User: I have a nanobody and its target, a CinA family protein from Microcella, possibly just one domain of it.

Target: MRSELGADTRGVDDIASEIADRVLALGVRVCTAESLTTGRIAAALGKAREASTWFAGGVVAYTDEAKFSALGVPRGPVVSEHCAEQMARGAAELLQAEVSVAVTGAAGPEGAEGHPAGTVMLAVHGPDGAEVCTVQFAGEPADVVEQTIRVALVSVLACLERLAARTGAAQ

Starting nanobody: QVQLVESGGGLVQAGGSLRLSCAASGFTFEPYLAYWYRQAPGKEREWVAAIIWLFGSTEYADSVKGRFTISRDNAKNTVYLQMNSLKPEDTAVYYCYVRGLGDYWGQGTQVTVSA

Predicted starting complex, target first:
């Protein structure tokens, strides 16, 4: 069997599997709010072990209006850290999850709202508060989306591991 | 593929300072968490500090809060541990540990704090 095929697909699935281990140990639920990734973060989480017990679901808010109406994001720029943070909070409230990850940005080939193509804002909302950042990814729009999915999953896992350390939930 | 090389350890008087460095080689550094651990002779390895790579958010063990600072320089693919107000009980081998798709440990660097 070709090793490259197995290794490539297992990167995202391996991260999602580790997320499942952490959420099952913590007893928390996770959700997503996605724009440019069009539900692919949710898909990775939904494939993980026992997802029906901890994955609350996700919202794909692809248009500006969907972000405002479905997730309660205040009207204004959507390629912004504030928007990503509000998307994560809105999804967590809507879906009754303790942890939420949101992504918004300009995958390309054109920029958006004065930001160059490849600009992504990412937020993780959790019981300890929110984390938010702006990342500049290289490559074609498809590469930007792929990198965003991976970094979003890694960011969720990191926040869960920090939460586990603070609450004494052992690995 | 990824190697972690710690440096900056040594002998220092109580009350002194050291800065430990943990440099990644291989040009692509993909951790989501970076940690410092330490192990004193005859004791179990203990967690000291953590940083979430993308956010720069930090966490510390109670025994080092206010004295140690973890940080990262993305341009140099390096994680630092600034250790101030050192005490004899900080004497240990300090290990860099990073998590990404895999787990990577450094070789350790000795810190010795004399009274």
């Amino acid at each position: 069997m070709r090793s490259e095929l197995g290794a490539d697909t297992r990167g995202v699935d391996d991260i999602a599997s580790e997320i499942a281990d952490r959420v099952l140990a913590l007893g928390v639920r996770v959700c997503t709010a996605e724009s440019l990734t069009t539900g692919r973060i949710a898909a990775a989480l939904g494939k993980a072990r026992e997802a029906s017990t901890w994955f609350a679901g996700g919202v794909v808010a692809y248009t500006d209006e969907a972000k405002f109406s479905a997730l309660g994001v205040p009207r204004g720029p959507v390629v912004s850290e504030h928007c990503a943070e509000q998307m994560a909070r809105g999804a967590a409230e809507l879906l009754q999850a303790e942890v939420s990850v949101a992504v918004t940005g300009a995958a390309g080939p054109e920029g958006a709202e004065g930001h160059p193509a490849g600009t992504v804002m990412l937020a993780v909302h959790g019981p300890d508060g929110a984390e938010v950042c702006t990342v500049q990814f290289a490559g074609e729009p498809a590469d930007v989306v792929e990198q965003t999915i991976r970094v979003a999953l890694v960011s969720v896992l990191a926040c869960l591991e920090r939460l586990a350390a603070r609450t004494g939930a052992a690995q | 593929q990824v190697q972690l090389v710690e440096s900056g350890g040594g002998l220092v008087q109580a009350g002194g300072s050291l800065r430990l460095s943990c440099a990644a080689s291989g040009f692509t550094f993909e951790p989501y968490l970076a940690y410092w651990y330490r192990q004193a002779p005859g004791k179990e390895r203990e967690w000291v500090a953590a940083i979430i790579w993308l956010f720069g958010s930090t966490e510390y063990a109670d025994s080092v809060k206010g004295r140690f600072t973890i940080s990262r320089d993305n341009a140099k693919n390096t994680v630092y541990l600034q250790m101030n107000s050192l005490k004899p009980e900080d004497t240990a081998v300090y290990y860099c540990y990073v998590r990404g798709l895999g787990d990577y440990w450094g070789q350790g660097t000795q810190v010795t704090v004399s009274a």

How does the starting design sit?

Expert: The structures here are predictions, and every verdict on binding comes from scoring them, with nothing measured. Numbering is sequential along each chain rather than antibody-style.

The nanobody lies across a target helix and the neighbouring strands. In CDR1, Y32 and L33 cover the helix from V154 to E161. In CDR2, I52 meets the same helix, L54 and F55 reach the strands, S57 hydrogen-bonds to target E131, and E59 forms a salt bridge with target R166. From CDR3, R99 pairs with target E18 and E161. Each round is compared with the parent, the best design so far.

User: What does F55->R do in the first round?

Expert: Binder F55 lies between the target's strands and helix, against L122, V124, E131, V132, C133, S155 and C159. The variant scores far below the parent, and no reliable complex emerges. Arginine probably brings a charge into a largely nonpolar patch that cannot compensate for it.

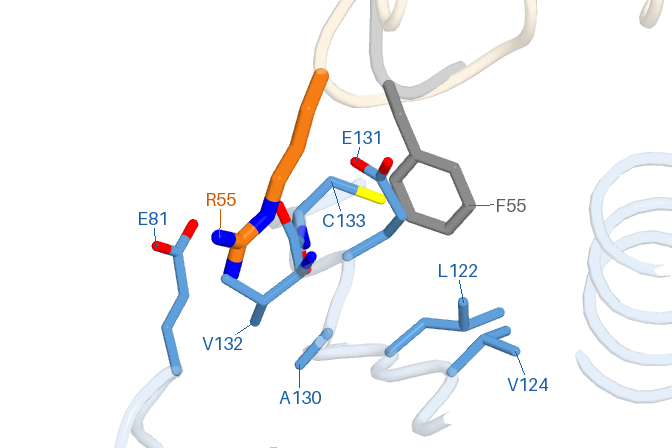
F55->R near target L122, V124, E131 and C133, with the old side chain gray, the new one orange and target residues blue. The close-ups each come from a single predicted structure, whose polar contacts are dashed; the text counts only contacts that most of the models share.

User: What about F29->Y, E30->I and I52->D together?

Expert: F29 and E30 in CDR1 have no consistent partners, while I52 rests against target A158, C159 and R162. Predicted binding is far weaker, with no dependable placement. Burying aspartate against the helix is a plausible cause, but the substitutions are not separated.

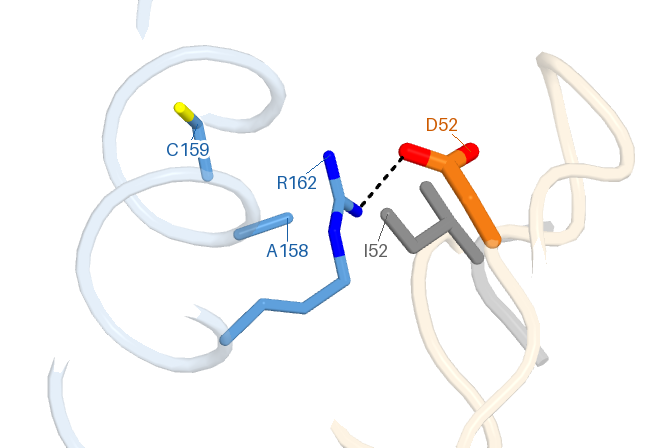
I52->D with target A158, C159 and R162.

User: And G102->E, in CDR3?

Expert: G102 makes no lasting contact with the target. This variant scores above the parent and takes its place. E102 now touches target D8, though a meeting of acidic residues does not readily explain the gain.

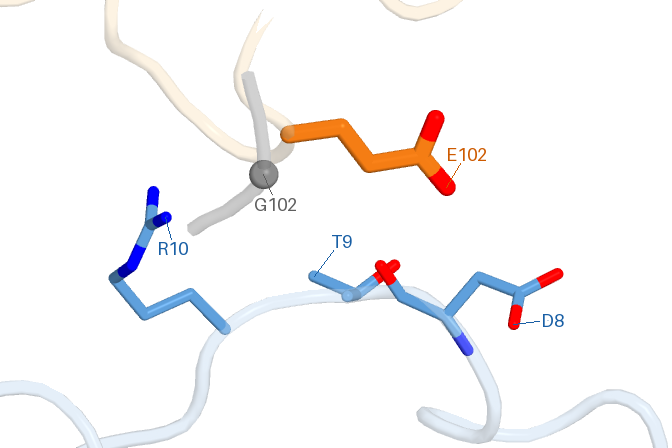
G102->E with target D8, T9 and R10.

User: How does Y32->P fare?

Expert: In this parent, Y32 leans on target V154. The variant is predicted to bind more weakly. Proline only grazes V154, and the nanobody changes position, perhaps because the rigid ring distorts the CDR1 backbone.

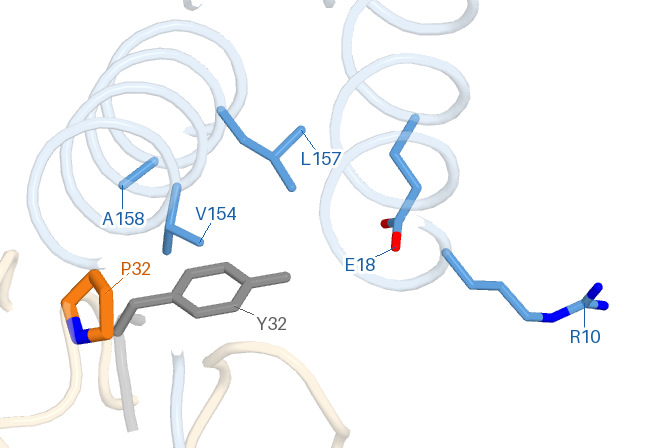
Y32->P with target V154, L157 and A158.

User: What happens with L101->I?

Expert: L101 in CDR3 touches target T9, and its backbone hydrogen-bonds to that of R10. Isoleucine scores below the parent. It merely brushes T9, R10 and R150, the nanobody moves, and binder R99 loses its packing against E161. Branching close to the backbone may suit this loop poorly.

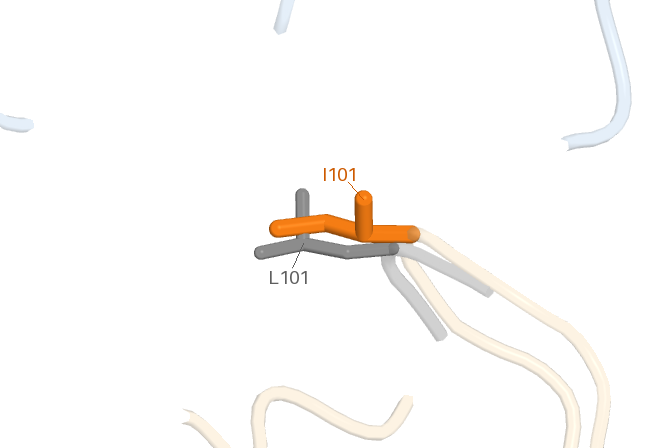
L101->I, with no target residue near enough to draw.

User: Suppose Y35->N, E59->D and L101->F come together.

Expert: Y35 in CDR1 hydrogen-bonds to target E161, E59 lies along R162 and pairs with R166, and L101 meets T9 and R10. The combination is predicted to bind more tightly, so all of it is carried forward.

N35 has no regular partner. D59 keeps the salt bridge despite coming near acidic D128, and F101 rests against R10 with a backbone hydrogen bond. As the nanobody resettles, its L33 reaches R162 and framework W47 reaches R166. That seating may be the benefit, but no single substitution can be credited.

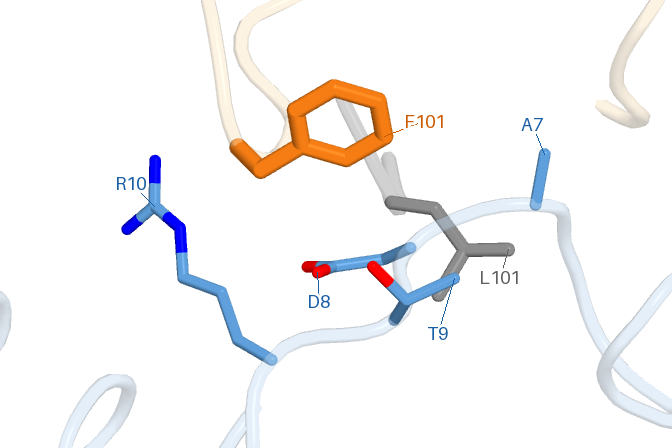
L101->F with target A7, D8, T9 and R10.

User: What does P31->T change?

Expert: P31 in CDR1 touches target V154. The score is about level with the parent, which stays. Threonine meets both V151 and V154, and binder D62 gains a salt bridge with R166, so added contacts need not improve a prediction.

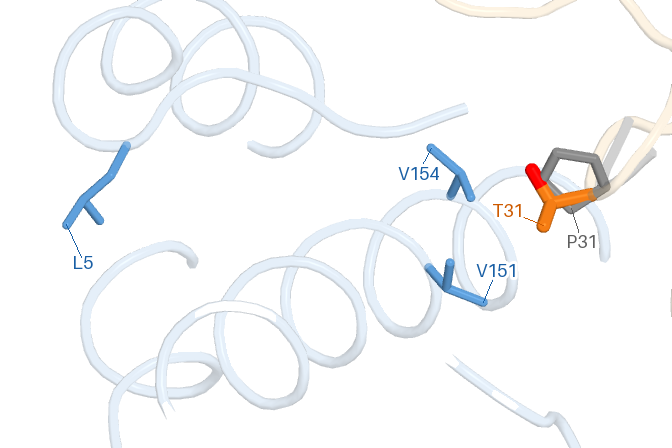
P31->T with target L5, V151 and V154.

User: And F55->W?

Expert: F55 still sits among target L122, V124, E131, V132, C133 and S155. With tryptophan, the design scores far below the parent. W55 keeps all those neighbours and adds C159, so the contacts do not explain the drop. The larger ring may fit the space badly.

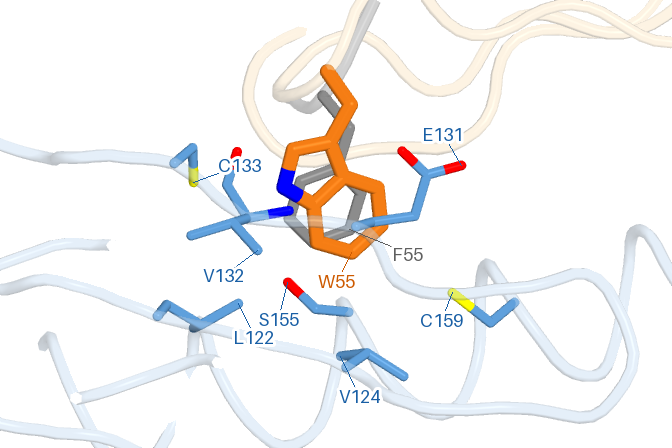
F55->W with target L122, V124, C133, S155 and C159.

User: How about F27->Y, L33->I and F55->L?

Expert: F27 in CDR1 skims target A7, L33 covers A158, E161 and R162, and F55 occupies its patch beside the strands. Predicted binding is essentially unchanged, and the parent stays.

Y27 has no stable contact, I33 keeps E161 and R162, and L55 keeps only E131 and C133. Binder S57 gains packing against E131, and D62 pairs with R166. Aliphatic side chains seem tolerable at 33 and 55, although gains and losses could be cancelling.

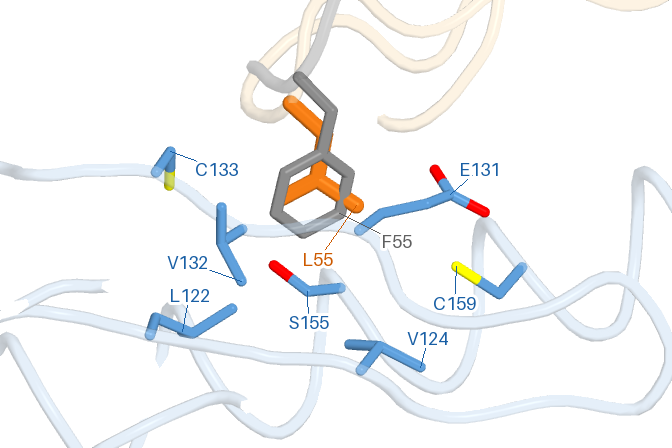
F55->L with target L122, V124, E131 and C133.

User: What comes of F101->Y?

Expert: F101 lies against target R10 and makes a backbone hydrogen bond to it. Tyrosine scores about the same and is not kept. The nanobody shifts and the hydrogen bond goes, but Y101 still touches R10, suggesting that either ring serves.

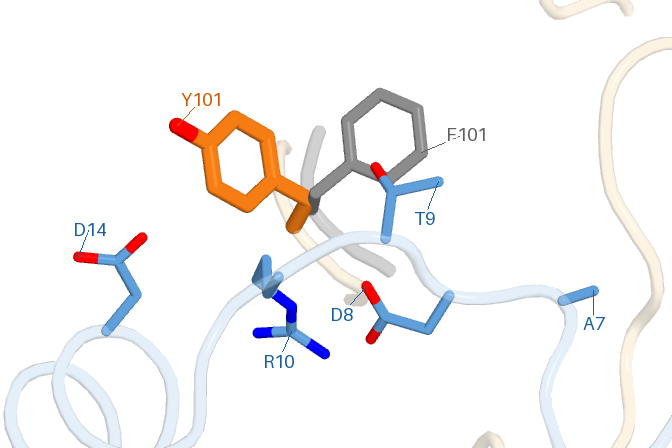
F101->Y with target D8, T9, R10 and D14.

User: What of P31->G, S57->Y and F101->I in one round?

Expert: P31 touches target V154, S57 hydrogen-bonds to E131 and R162, and F101 meets R10. This variant is predicted to bind far more weakly, and its position on the target is unresolved. Tyrosine may crowd serine's site, glycine may loosen CDR1, and isoleucine has already scored below leucine at 101. Their shares cannot be told apart.

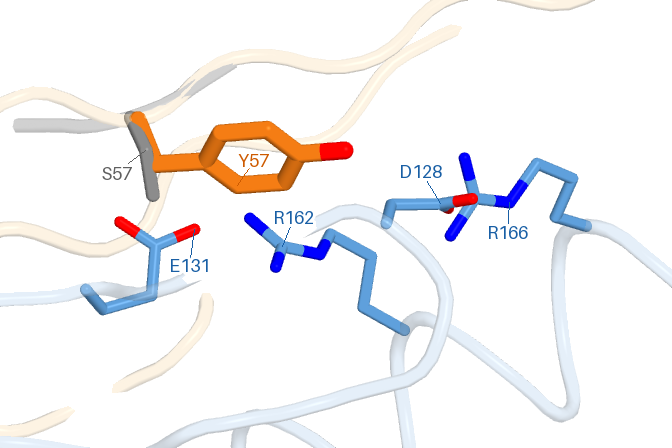
S57->Y with target D128, E131, R162 and R166.

User: And L33->Y?

Expert: L33 sits against target A158, E161 and R162. The variant falls below the parent in score. Y33 keeps only E161, and the nanobody moves: F55 gains C159 and F101 gains R150 and V154, but W47 leaves A165 and R166. The ring is probably too bulky for the parent's seating on the helix.

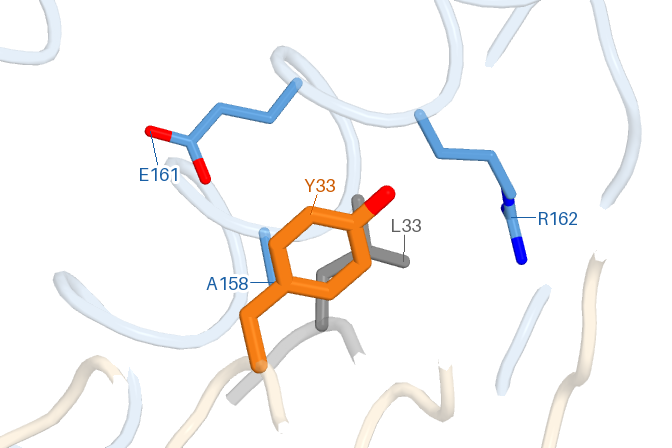
L33->Y with target A158, E161 and R162.

User: Does P31->L matter?

Expert: The proline rests on target V154. Leucine makes no real difference to the score, so the parent stays. L31 finds no lasting partner, the nanobody repositions, and binder G100 loses its backbone hydrogen bond to R10. Those contacts appear dispensable.

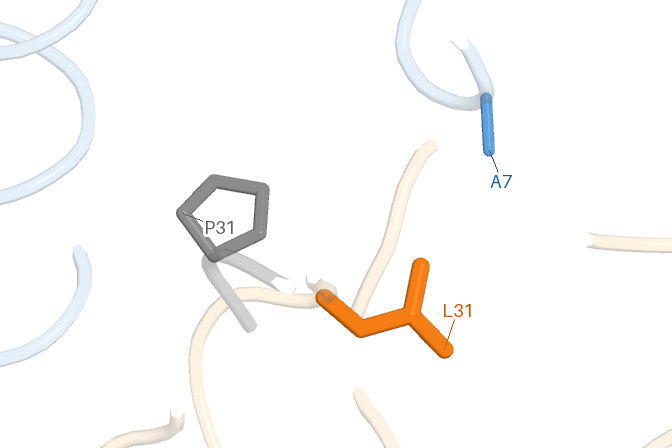
P31->L with target A7.

User: What does F27->E do?

Expert: F27 makes only glancing contact with target A7. The variant is predicted to bind more tightly and becomes the parent. E27 has no consistent partner, while binder G100 loses its hydrogen bond to R10 and F101 its packing there. The contacts leave this gain unexplained.

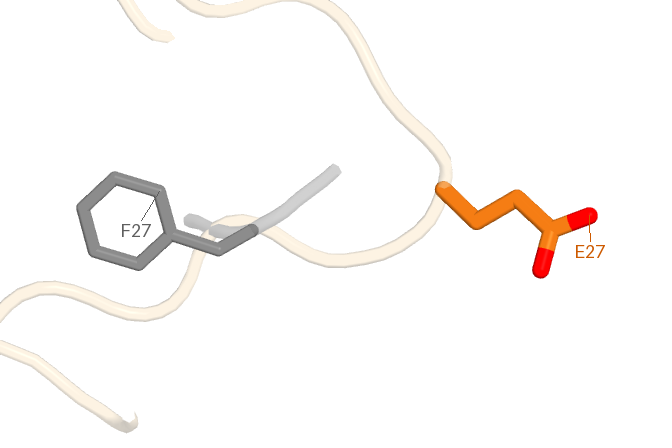
F27->E, with no target residue within drawing range.

User: How does S57->P turn out?

Expert: S57 hydrogen-bonds to target E131 and R162, the latter also through a backbone bond. Proline scores far below the parent. It touches both residues but bonds to neither. The nanobody shifts and W47 loses R166, although G100 and F101 regain backbone bonds to R10. Proline lacks both a hydroxyl and a backbone NH, so the lost bonding, perhaps with strain in CDR2, is the likely cost.

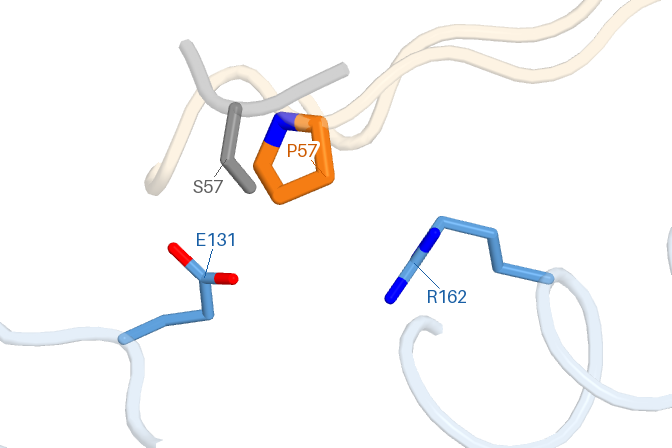
S57->P with target E131 and R162.

User: And Y32->N?

Expert: Y32 now spans target V154, L157 and A158. Predicted binding holds about steady, and the parent is retained. N32 touches only V154. The aromatic ring therefore seems optional, which fits the idea that proline's drawback here lies in the backbone.

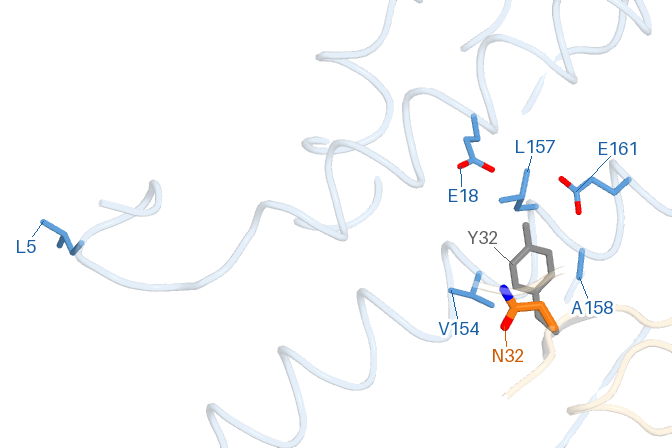
Y32->N with target V154, L157, A158 and E161.

User: What about L33->E?

Expert: In this parent, L33 lies against target E161. The variant is predicted to bind far more weakly, and the model settles on no trustworthy arrangement. Glutamate would put a negative charge beside E161, with likely costs in repulsion and lost hydration.

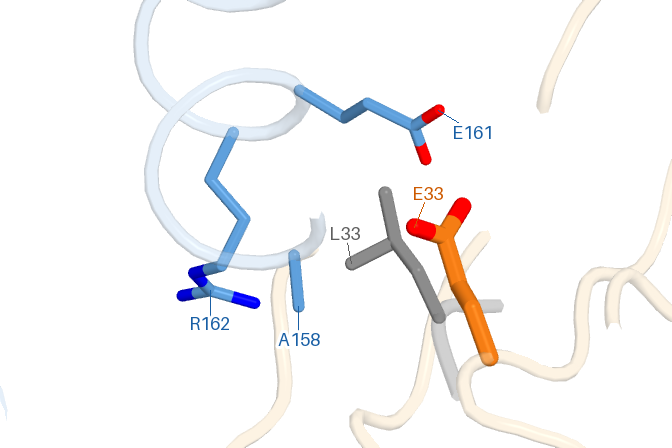
L33->E with target A158, E161 and R162.

User: What happens with I52->V?

Expert: I52 fits against target A158, C159 and R162. Valine scores below the parent. It keeps A158 and R162 but loses C159, while binder G100 gains a backbone bond to R10 and F101 touches T9. The shorter side chain probably leaves a gap against the helix.

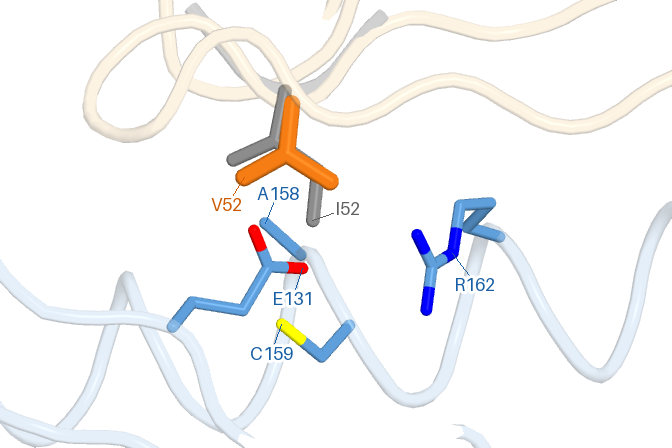
I52->V with target E131, A158, C159 and R162.

User: Which design comes out best overall?

Expert: The parent established by F27->E, which also carries Y35->N, E59->D, L101->F and G102->E. It scores far above the starting design, and its interface is predicted with confidence.

Final nanobody: QVQLVESGGGLVQAGGSLRLSCAASGETFEPYLANWYRQAPGKEREWVAAIIWLFGSTDYADSVKGRFTISRDNAKNTVYLQMNSLKPEDTAVYYCYVRGFEDYWGQGTQVTVSA

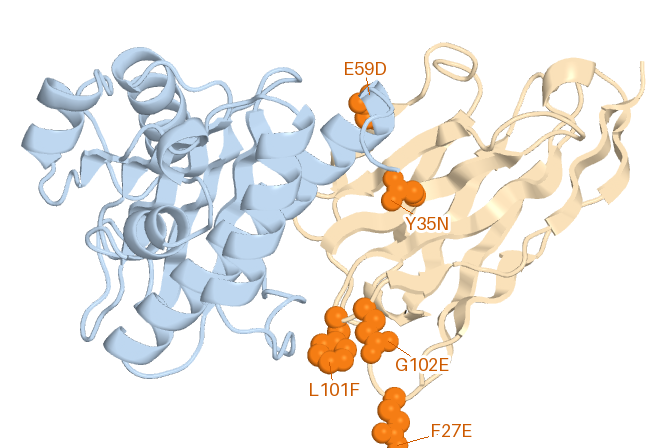
The whole final complex, with the target pale blue, the binder pale orange and side chains that differ from the start as orange spheres.

User: So what does this target want from a binder?

Expert: The predictions favor an interface centred on CDR2, spanning the target helix and the strands around E131 and C133. Binder position 55 suits phenylalanine, with leucine tolerated in one combination. Position 52 prefers isoleucine, long enough to reach C159, and 57 suits serine, which bonds to E131 and R162. Position 33 favors a medium aliphatic side chain against E161.

Around that core, binder L54 touches C133, W47 covers A165 and R166, an acid at 59 pairs with R166, and R99 pairs with E18 and E161. None of these is tested by a lone substitution. Positions 31 and 32 are more forgiving, and 101 accepts phenylalanine or tyrosine. Glutamate is favored at 27 and 102, though neither has a steady contact in the final complex.

The predictions argue against arginine or tryptophan at 55, glutamate or tyrosine at 33, valine at 52, proline at 32 or 57, and isoleucine at 101. Aspartate at 52 and tyrosine at 57 are also suspect, but appear only in combinations. Matching size and chemistry in the core seems to count for more than adding contacts.